# Designing a nanobody against a bacterial PIN-domain nuclease

Target, a putative PIN-domain nuclease from bacteria: MKLLLDQNLSRRLLPVLEEAFPGSRHVVQLGMEQASDIAIWEYAAANDFVIATRDRDFLERSVLLGHPPKILQIRLGNCGVQAVADLLLRHRVVLGEFGVDPDKAYLLLP

Starting nanobody, numbered sequentially along its chain: QVQLVESGGGLVQAGGSLRLSCAASGRTFSINTMGWFRQAPGKERESVAAISRDGDPLHYADSVKGRFTISRDNSKNTVYLQMNSLKPEDTAVYYCAAAALIDLLYDEYEVYWGQGTQVTVSS

The two are predicted to dock like this:
Amino acid sequence: MKLLLDQNLSRRLLPVLEEAFPGSRHVVQLGMEQASDIAIWEYAAANDFVIATRDRDFLERSVLLGHPPKILQIRLGNCGVQAVADLLLRHRVVLGEFGVDPDKAYLLLP
Amino acid sequence: QVQLVESGGGLVQAGGSLRLSCAASGRTFSINTMGWFRQAPGKERESVAAISRDGDPLHYADSVKGRFTISRDNSKNTVYLQMNSLKPEDTAVYYCAAAALIDLLYDEYEVYWGQGTQVTVSS
Repeated sequence: MKLLLDQNLSRRLLPVLEEAFPGSRHVVQLGMEQASDIAIWEYAAANDFVIATRDRDFLERSVLLGHPPKILQIRLGNCGVQAVADLLLRHRVVLGEFGVDPDKAYLLLP
Repeated sequence: QVQLVESGGGLVQAGGSLRLSCAASGRTFSINTMGWFRQAPGKERESVAAISRDGDPLHYADSVKGRFTISRDNSKNTVYLQMNSLKPEDTAVYYCAAAALIDLLYDEYEVYWGQGTQVTVSS
């Protein structure tokens, strides 16, 4: 399972996530830091990314439109990079199952 | 709860136009994303168009881009689908759908569906 981190998550997560989520990227690495949500959505669907984000915008699309792409909604308040990394690593088995489950379009964490 | 009622379907010749309407009632303040779906006989239901709460189009199926326009009027709790340059391939039952936020603390949504309205495009 590979994540596409939205602008509202730090690219500093990528080194910490490299082993558990190989192939994960941040929108800045793709030159998409100012891309529309539609463009990010379509890119993620075409390239088998799960979108990881703090905003509800992708979740709200997913509720109506389904997957692909799958959406990982991060529901942590004001917190640093390590708290998000710990959350993702703590749930990596659940996230692995989510990534291959054809009946689940989105997942909320924690 | 939320109820959705479609109208505006019918029979039209190829190249013609129709405007579908979907009026929402009930707990309409909870409605967020709305959209149009369609199902032709023997086929799976497919998304046609979707629109945000703020009236920004979110999605058009490739087969309808440039011909169909989704819009909404939140003062009337109504979403519209303007269908121009209709083709026989657009023949289907068209369904309105709405995603409503039912629990803000847990980000729980429920999808409501209309009854459908038949659109038939003859050649």

All structures and effects on binding here are computed predictions, not measurements.

## Step 1

What does L105V do in the binder's CDR3? It scores level with the starting design and is not kept. Leucine and valine both hydrogen-bond to target Arg75 through the backbone, which a shorter side chain can leave intact.

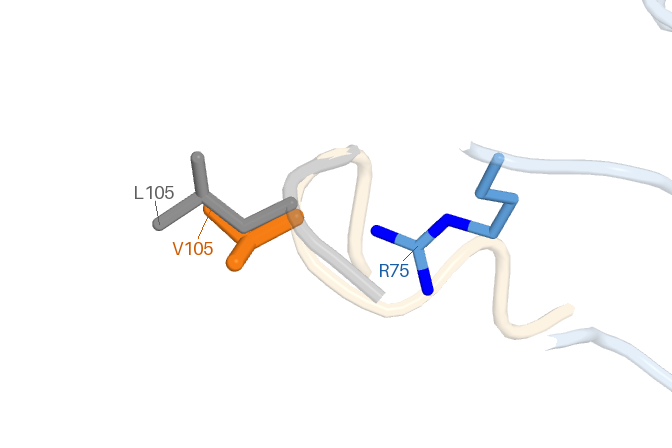
L105V beside target Arg75, with the old side chain gray, the new one orange and target residues blue. In every panel, a dashed line is a polar contact in that particular model; only those that persist from model to model count as bonds in the text.

## Step 2

What about L105R? Predicted binding is again about the same, so Leu105 stays. The backbone bond to target Arg75 persists even with a positive side chain, suggesting that this contact depends little on the residue's identity.

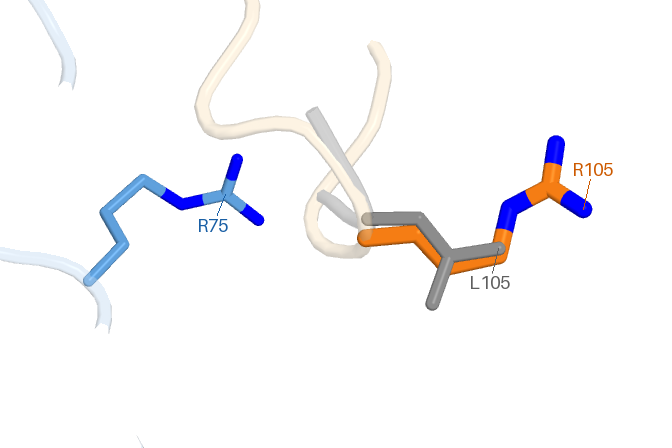
L105R beside target Arg75.

## Step 3

How does M34F fare in CDR1? It makes no appreciable predicted difference and is dropped. Both side chains only graze target Leu64. Binder Thr33 loses its packing on that leucine, and binder Val111 its packing on target Val63, at no evident cost.

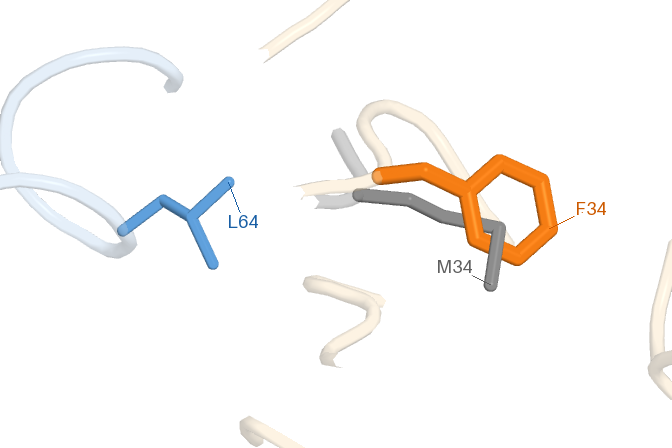
M34F near target Leu64.

## Step 4

What happens with N32R, also in CDR1? It brings a predicted gain and becomes the best design so far. Asn32 packed against target Glu60 and hydrogen-bonded to it. Arginine keeps the packing and forms a salt bridge, so pairing opposite charges probably helps. Binder Thr33 also shifts from target Leu64 to Glu60, packing against it and hydrogen-bonding to its backbone.

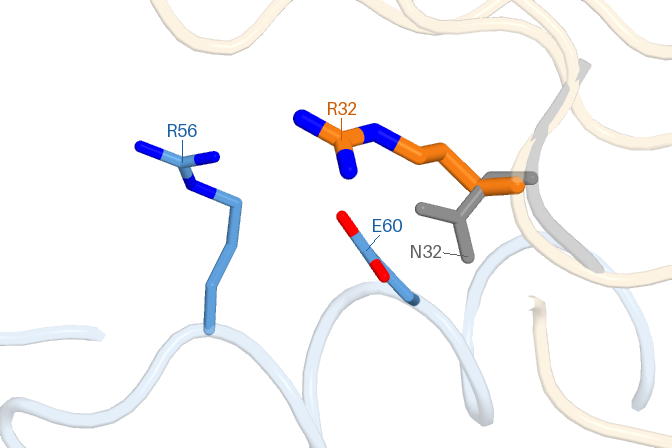
N32R with target Arg56 and Glu60.

## Step 5

How does L104D in CDR3 compare? It scores about even with the best design so far and is set aside. Leu104 only brushed target Arg56, whereas aspartate makes a salt bridge and a backbone hydrogen bond with it. Meanwhile, binder Leu58 loses its backbone bond to target Arg61, which may offset the new contacts.

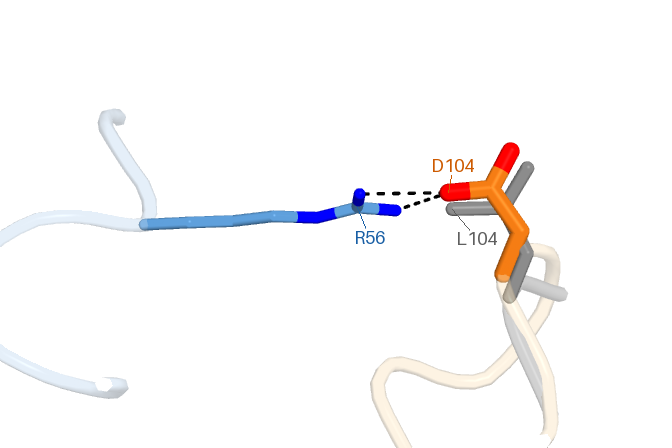
L104D beside target Arg56.

## Step 6

What follows from R32Q? The variant is predicted to bind more weakly, so Arg32 stays. Glutamine still packs on target Glu60 but, being neutral, cannot form the salt bridge. Arginine thus outscores both asparagine and glutamine, consistent with a preference for positive charge.

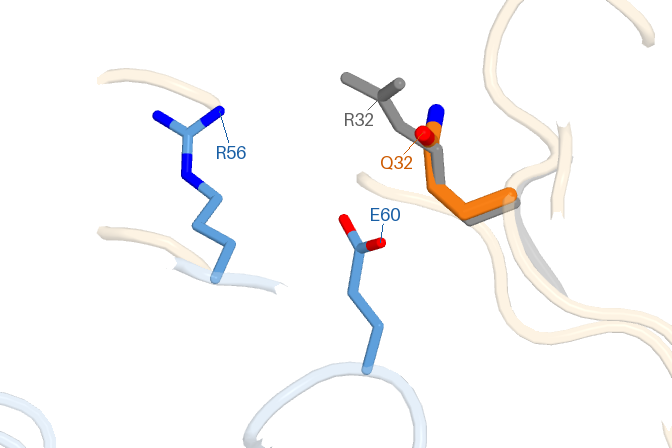
R32Q with target Arg56 and Glu60.

## Step 7

What does L58G do in CDR2? Predicted binding holds steady, and the change is not adopted. Glycine gives up leucine's packing on target Arg61 but keeps the backbone hydrogen bond to it, while binder Thr33 regains contact with target Leu64. The leucine side chain appears dispensable.

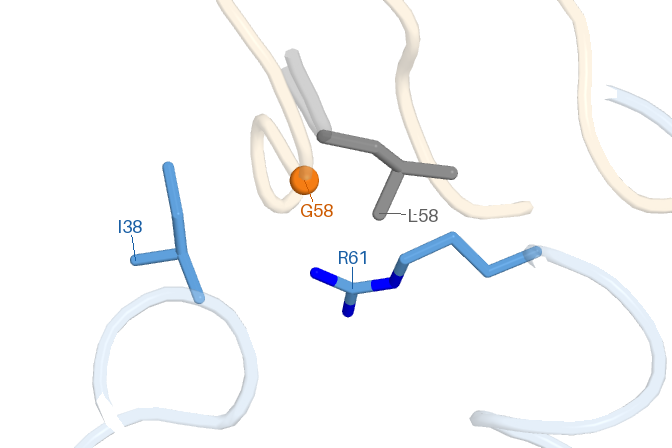
L58G with target Ile38 and Arg61.

## Step 8

And L58Q? This too scores level with the best design so far, leaving Leu58 in place. Glutamine packs on target Arg61, and its side chain hydrogen-bonds to it in place of the backbone. Binder Thr33 again reaches target Leu64. A polar side chain seems to serve as well as a hydrophobic one.

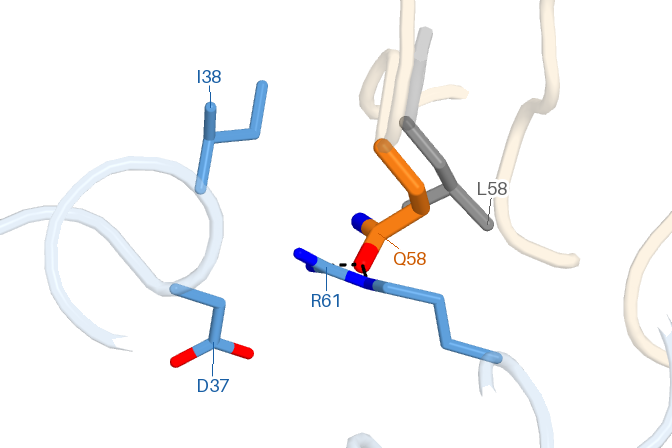
L58Q with target Asp37, Ile38 and Arg61.

## Step 9

What comes of T33I + P57I + L104D + D107L? Together they give a predicted gain, and all four are carried forward.

In CDR3, binder Leu107 replaces aspartate's salt bridges to target Arg56 and Arg75 with packing against both arginines, Leu59 and Leu108. Arginine's long carbon stem can make a good partner for leucine. Binder Asp104, in place of a barely engaged leucine, now supplies the salt bridge to Arg56.

In CDR1, Ile33 trades threonine's hydrogen bond to the Glu60 backbone for broader packing across target Glu60, Arg61 and Leu64. In CDR2, Ile57 grazes target Ile38, as proline did, and also Arg61. Binder Ala50 loses its packing on target Leu65, and binder Leu58 its backbone bond to Arg61.

Wider hydrophobic contact with a relocated salt bridge is a plausible explanation, but no single change can take the credit. L104D alone was neutral.

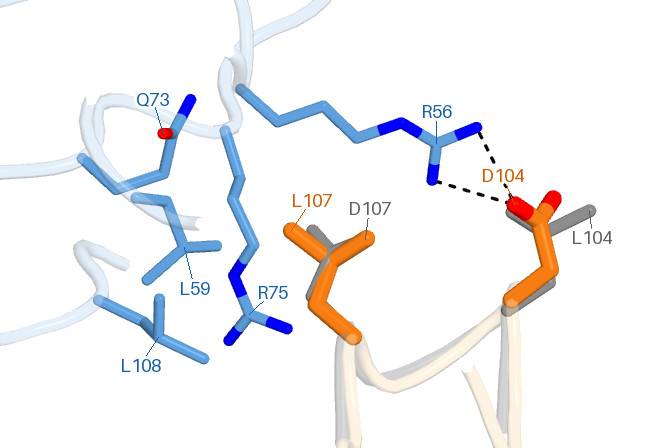
D107L and L104D with target Arg56, Leu59, Gln73, Arg75 and Leu108.

## Step 10

How does L58G fare on this background? It now scores above the best design so far and is kept. Leucine's packing on target Arg61 gives way to glancing contacts with Ile38, Arg61 and Leu65, and binder Ile57 gains a backbone hydrogen bond to Arg61. Glycine may let the loop settle into that bond. The same change was neutral in step 7, so its value depends on the rest of the binder.

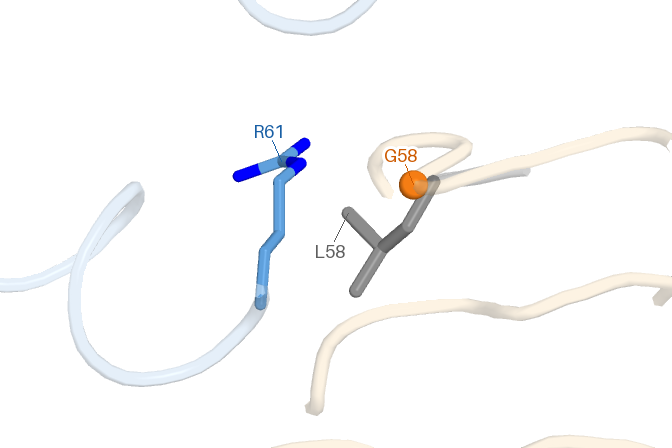
L58G beside target Arg61.

## Step 11

What does A99F do in CDR3? The result is a large predicted loss, and Ala99 stays. Alanine packs against target Val63 and Leu64, but with phenylalanine no reliable binding arrangement emerges. There is probably too little room for the ring.

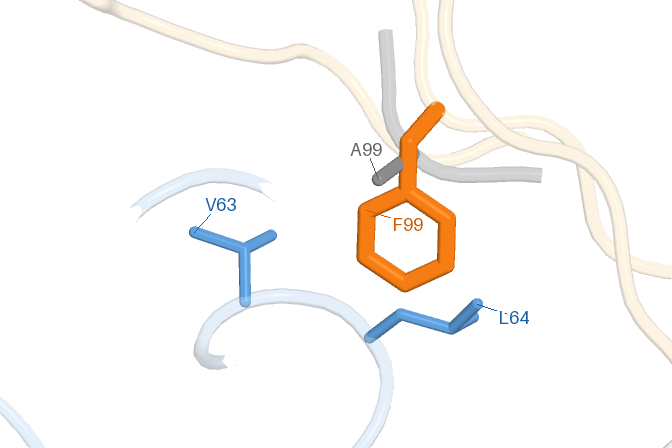
A99F with target Val63 and Leu64.

## Step 12

What about D56W + I57L + D104G + V111H? This set is predicted to bind much more weakly and is discarded. Binder Trp56 removes a like-charge pairing with target Asp37 but finds no lasting contact. Leu57 keeps the backbone bond to target Arg61 and adds packing on Asp37 and Ile38. His111 packs on target Val63, as valine did, and hydrogen-bonds to its backbone.

Gly104, however, loses the salt bridge to target Arg56, and binder Arg32 now lies near that same positive residue. This poorer charge balance may contribute, though the changes cannot be separated.

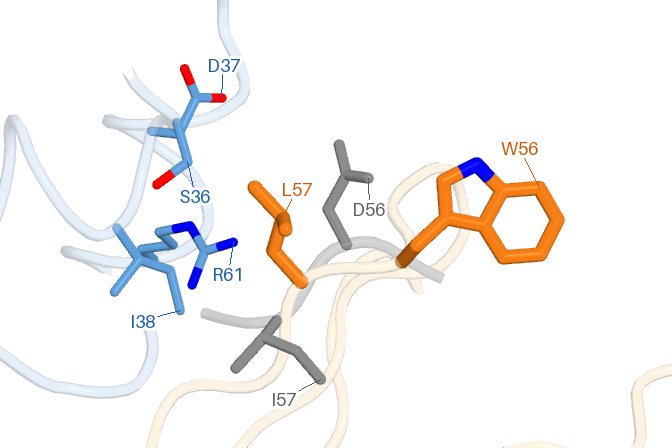
I57L and D56W with target Ser36, Asp37, Ile38 and Arg61.

## Step 13

What is the effect of I33L + A98P + D104S + Y109A? The variant scores far below the best design so far and is dropped. It cannot be placed confidently on the target, so only the old contacts offer clues.

Binder Tyr109 packed on target Leu59, Glu60 and Val63 and hydrogen-bonded to Glu60, roles that alanine is ill-equipped to fill. Serine lacks Asp104's charge for target Arg56, and leucine reshapes the side chain that spanned Glu60, Arg61 and Leu64. Proline could distort the backbone where Ala98 grazed Leu64. Any of these might be responsible.

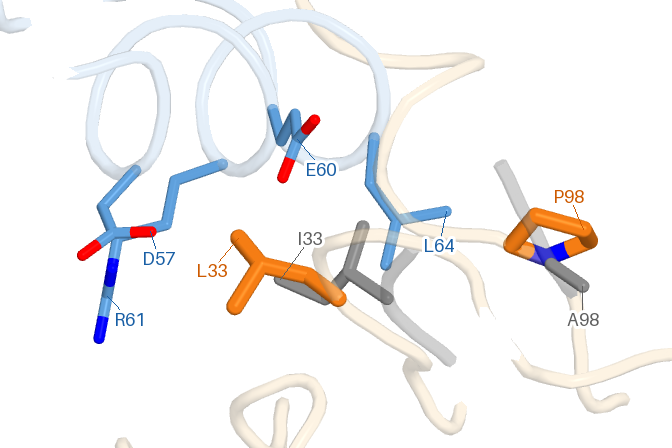
I33L and A98P laid onto the earlier design's pose, with target Asp57, Glu60, Arg61 and Leu64.

## Step 14

How does G58I + A97W + A98F + L105W compare? A large predicted loss rules it out, again with no dependable model of the complex. The original residues made only light contact: binder Gly58 with target Ile38, Arg61 and Leu65, both alanines with Leu64, and Leu105 with Arg75. Every replacement is bulkier, so crowding is plausible. Light contact need not mean spare room.

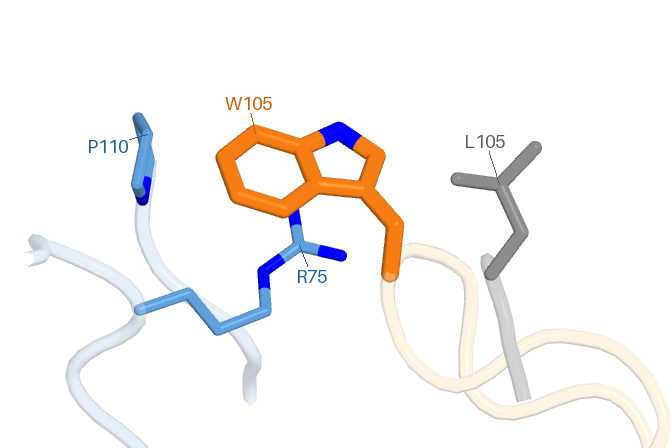
L105W with target Arg75 and Pro110.

## Step 15

What happens with R32N + I57P + G58L + D104L, which restores four starting residues? Predicted binding falls sharply, and the set is not kept. Binder Asn32 packs on target Glu60 and adds a hydrogen bond, though arginine only packed there on this background. Pro57 loses the backbone bond to target Arg61, while Leu58 takes it up and restores packing. Leu104 forfeits the salt bridge to target Arg56, and binder Ala99 slips off target Val63.

Ile33 and Leu107 remain, so they alone do not sustain the predicted gains.

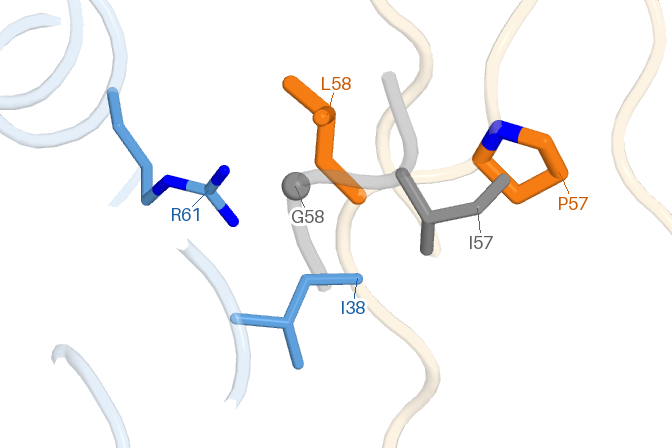
G58L and I57P with target Ile38 and Arg61.

## Step 16

What does R32W do? Tryptophan is predicted to bind far more weakly, so arginine remains. Both pack on target Glu60, and the contacts do not explain the gap. Arg32 no longer shows its salt bridge, but its charge may still favor this acidic neighbor, which would fit the asparagine and glutamine results.

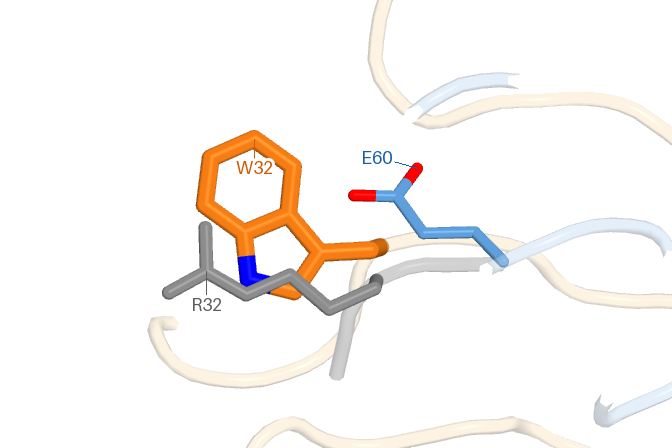
R32W beside target Glu60.

## Step 17

What comes of G35M + H59M + D104W + Y106W? The combination scores far below the best design so far and is set aside. Binder Met35 packs on target Leu64 and Leu65, where glycine only grazed Leu64. Met59 loses histidine's packing on Leu65 and merely brushes target Ile38. Trp104 replaces the salt bridge to target Arg56 with packing, while Trp106, like tyrosine, skims Arg75 and Leu108.

Elsewhere, binder Val111 gains contact with Leu64 as Phe37 loses it, Ile57 loses its bond to target Arg61, and Arg32 approaches the like-charged Arg56. The new packing apparently fails to compensate, though no one change can be blamed.

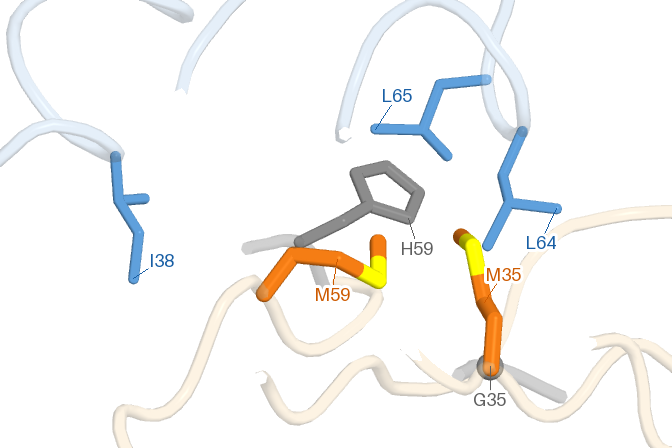
H59M and G35M with target Ile38, Leu64 and Leu65.

## What this target wants from a binder

The best design overall comes from step 10 and carries N32R + T33I + P57I + L58G + L104D + D107L. It scores far above the start, with a confidently predicted interface.

Final sequence: QVQLVESGGGLVQAGGSLRLSCAASGRTFSIRIMGWFRQAPGKERESVAAISRDGDIGHYADSVKGRFTISRDNSKNTVYLQMNSLKPEDTAVYYCAAAALIDDLYLEYEVYWGQGTQVTVSS

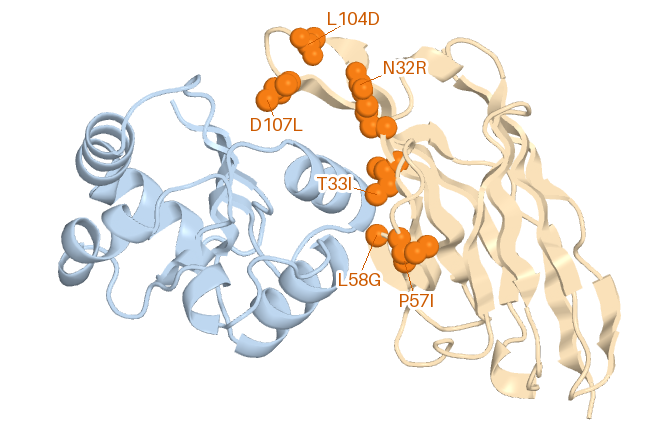
The final complex, with the target pale blue, the binder pale orange and side chains that differ from the start as orange spheres.

The predictions favor hydrophobic coverage of the target helix running from Arg56 to Leu65. Binder Ile33, Phe37, His59, Ala99, Tyr109 and Val111 pack along it, with Tyr109 also hydrogen-bonding to Glu60. Binder Leu107 bridges this helix and target Arg75 and Leu108.

Around that packing, they favor arginine at binder position 32 beside target Glu60, and aspartate at 104 facing target Arg56. The case for Asp104 is indirect: it was neutral alone, and every variant that removed it scored far lower but carried other changes. Framework Lys65 also forms a salt bridge with target Glu42, though it was never varied. In CDR2, glycine at 58 is favored on the background containing Ile57, whose backbone bonds to target Arg61.

The predictions argue against glutamine or tryptophan at binder position 32, phenylalanine at 99, and adding bulk at several lightly touching positions at once.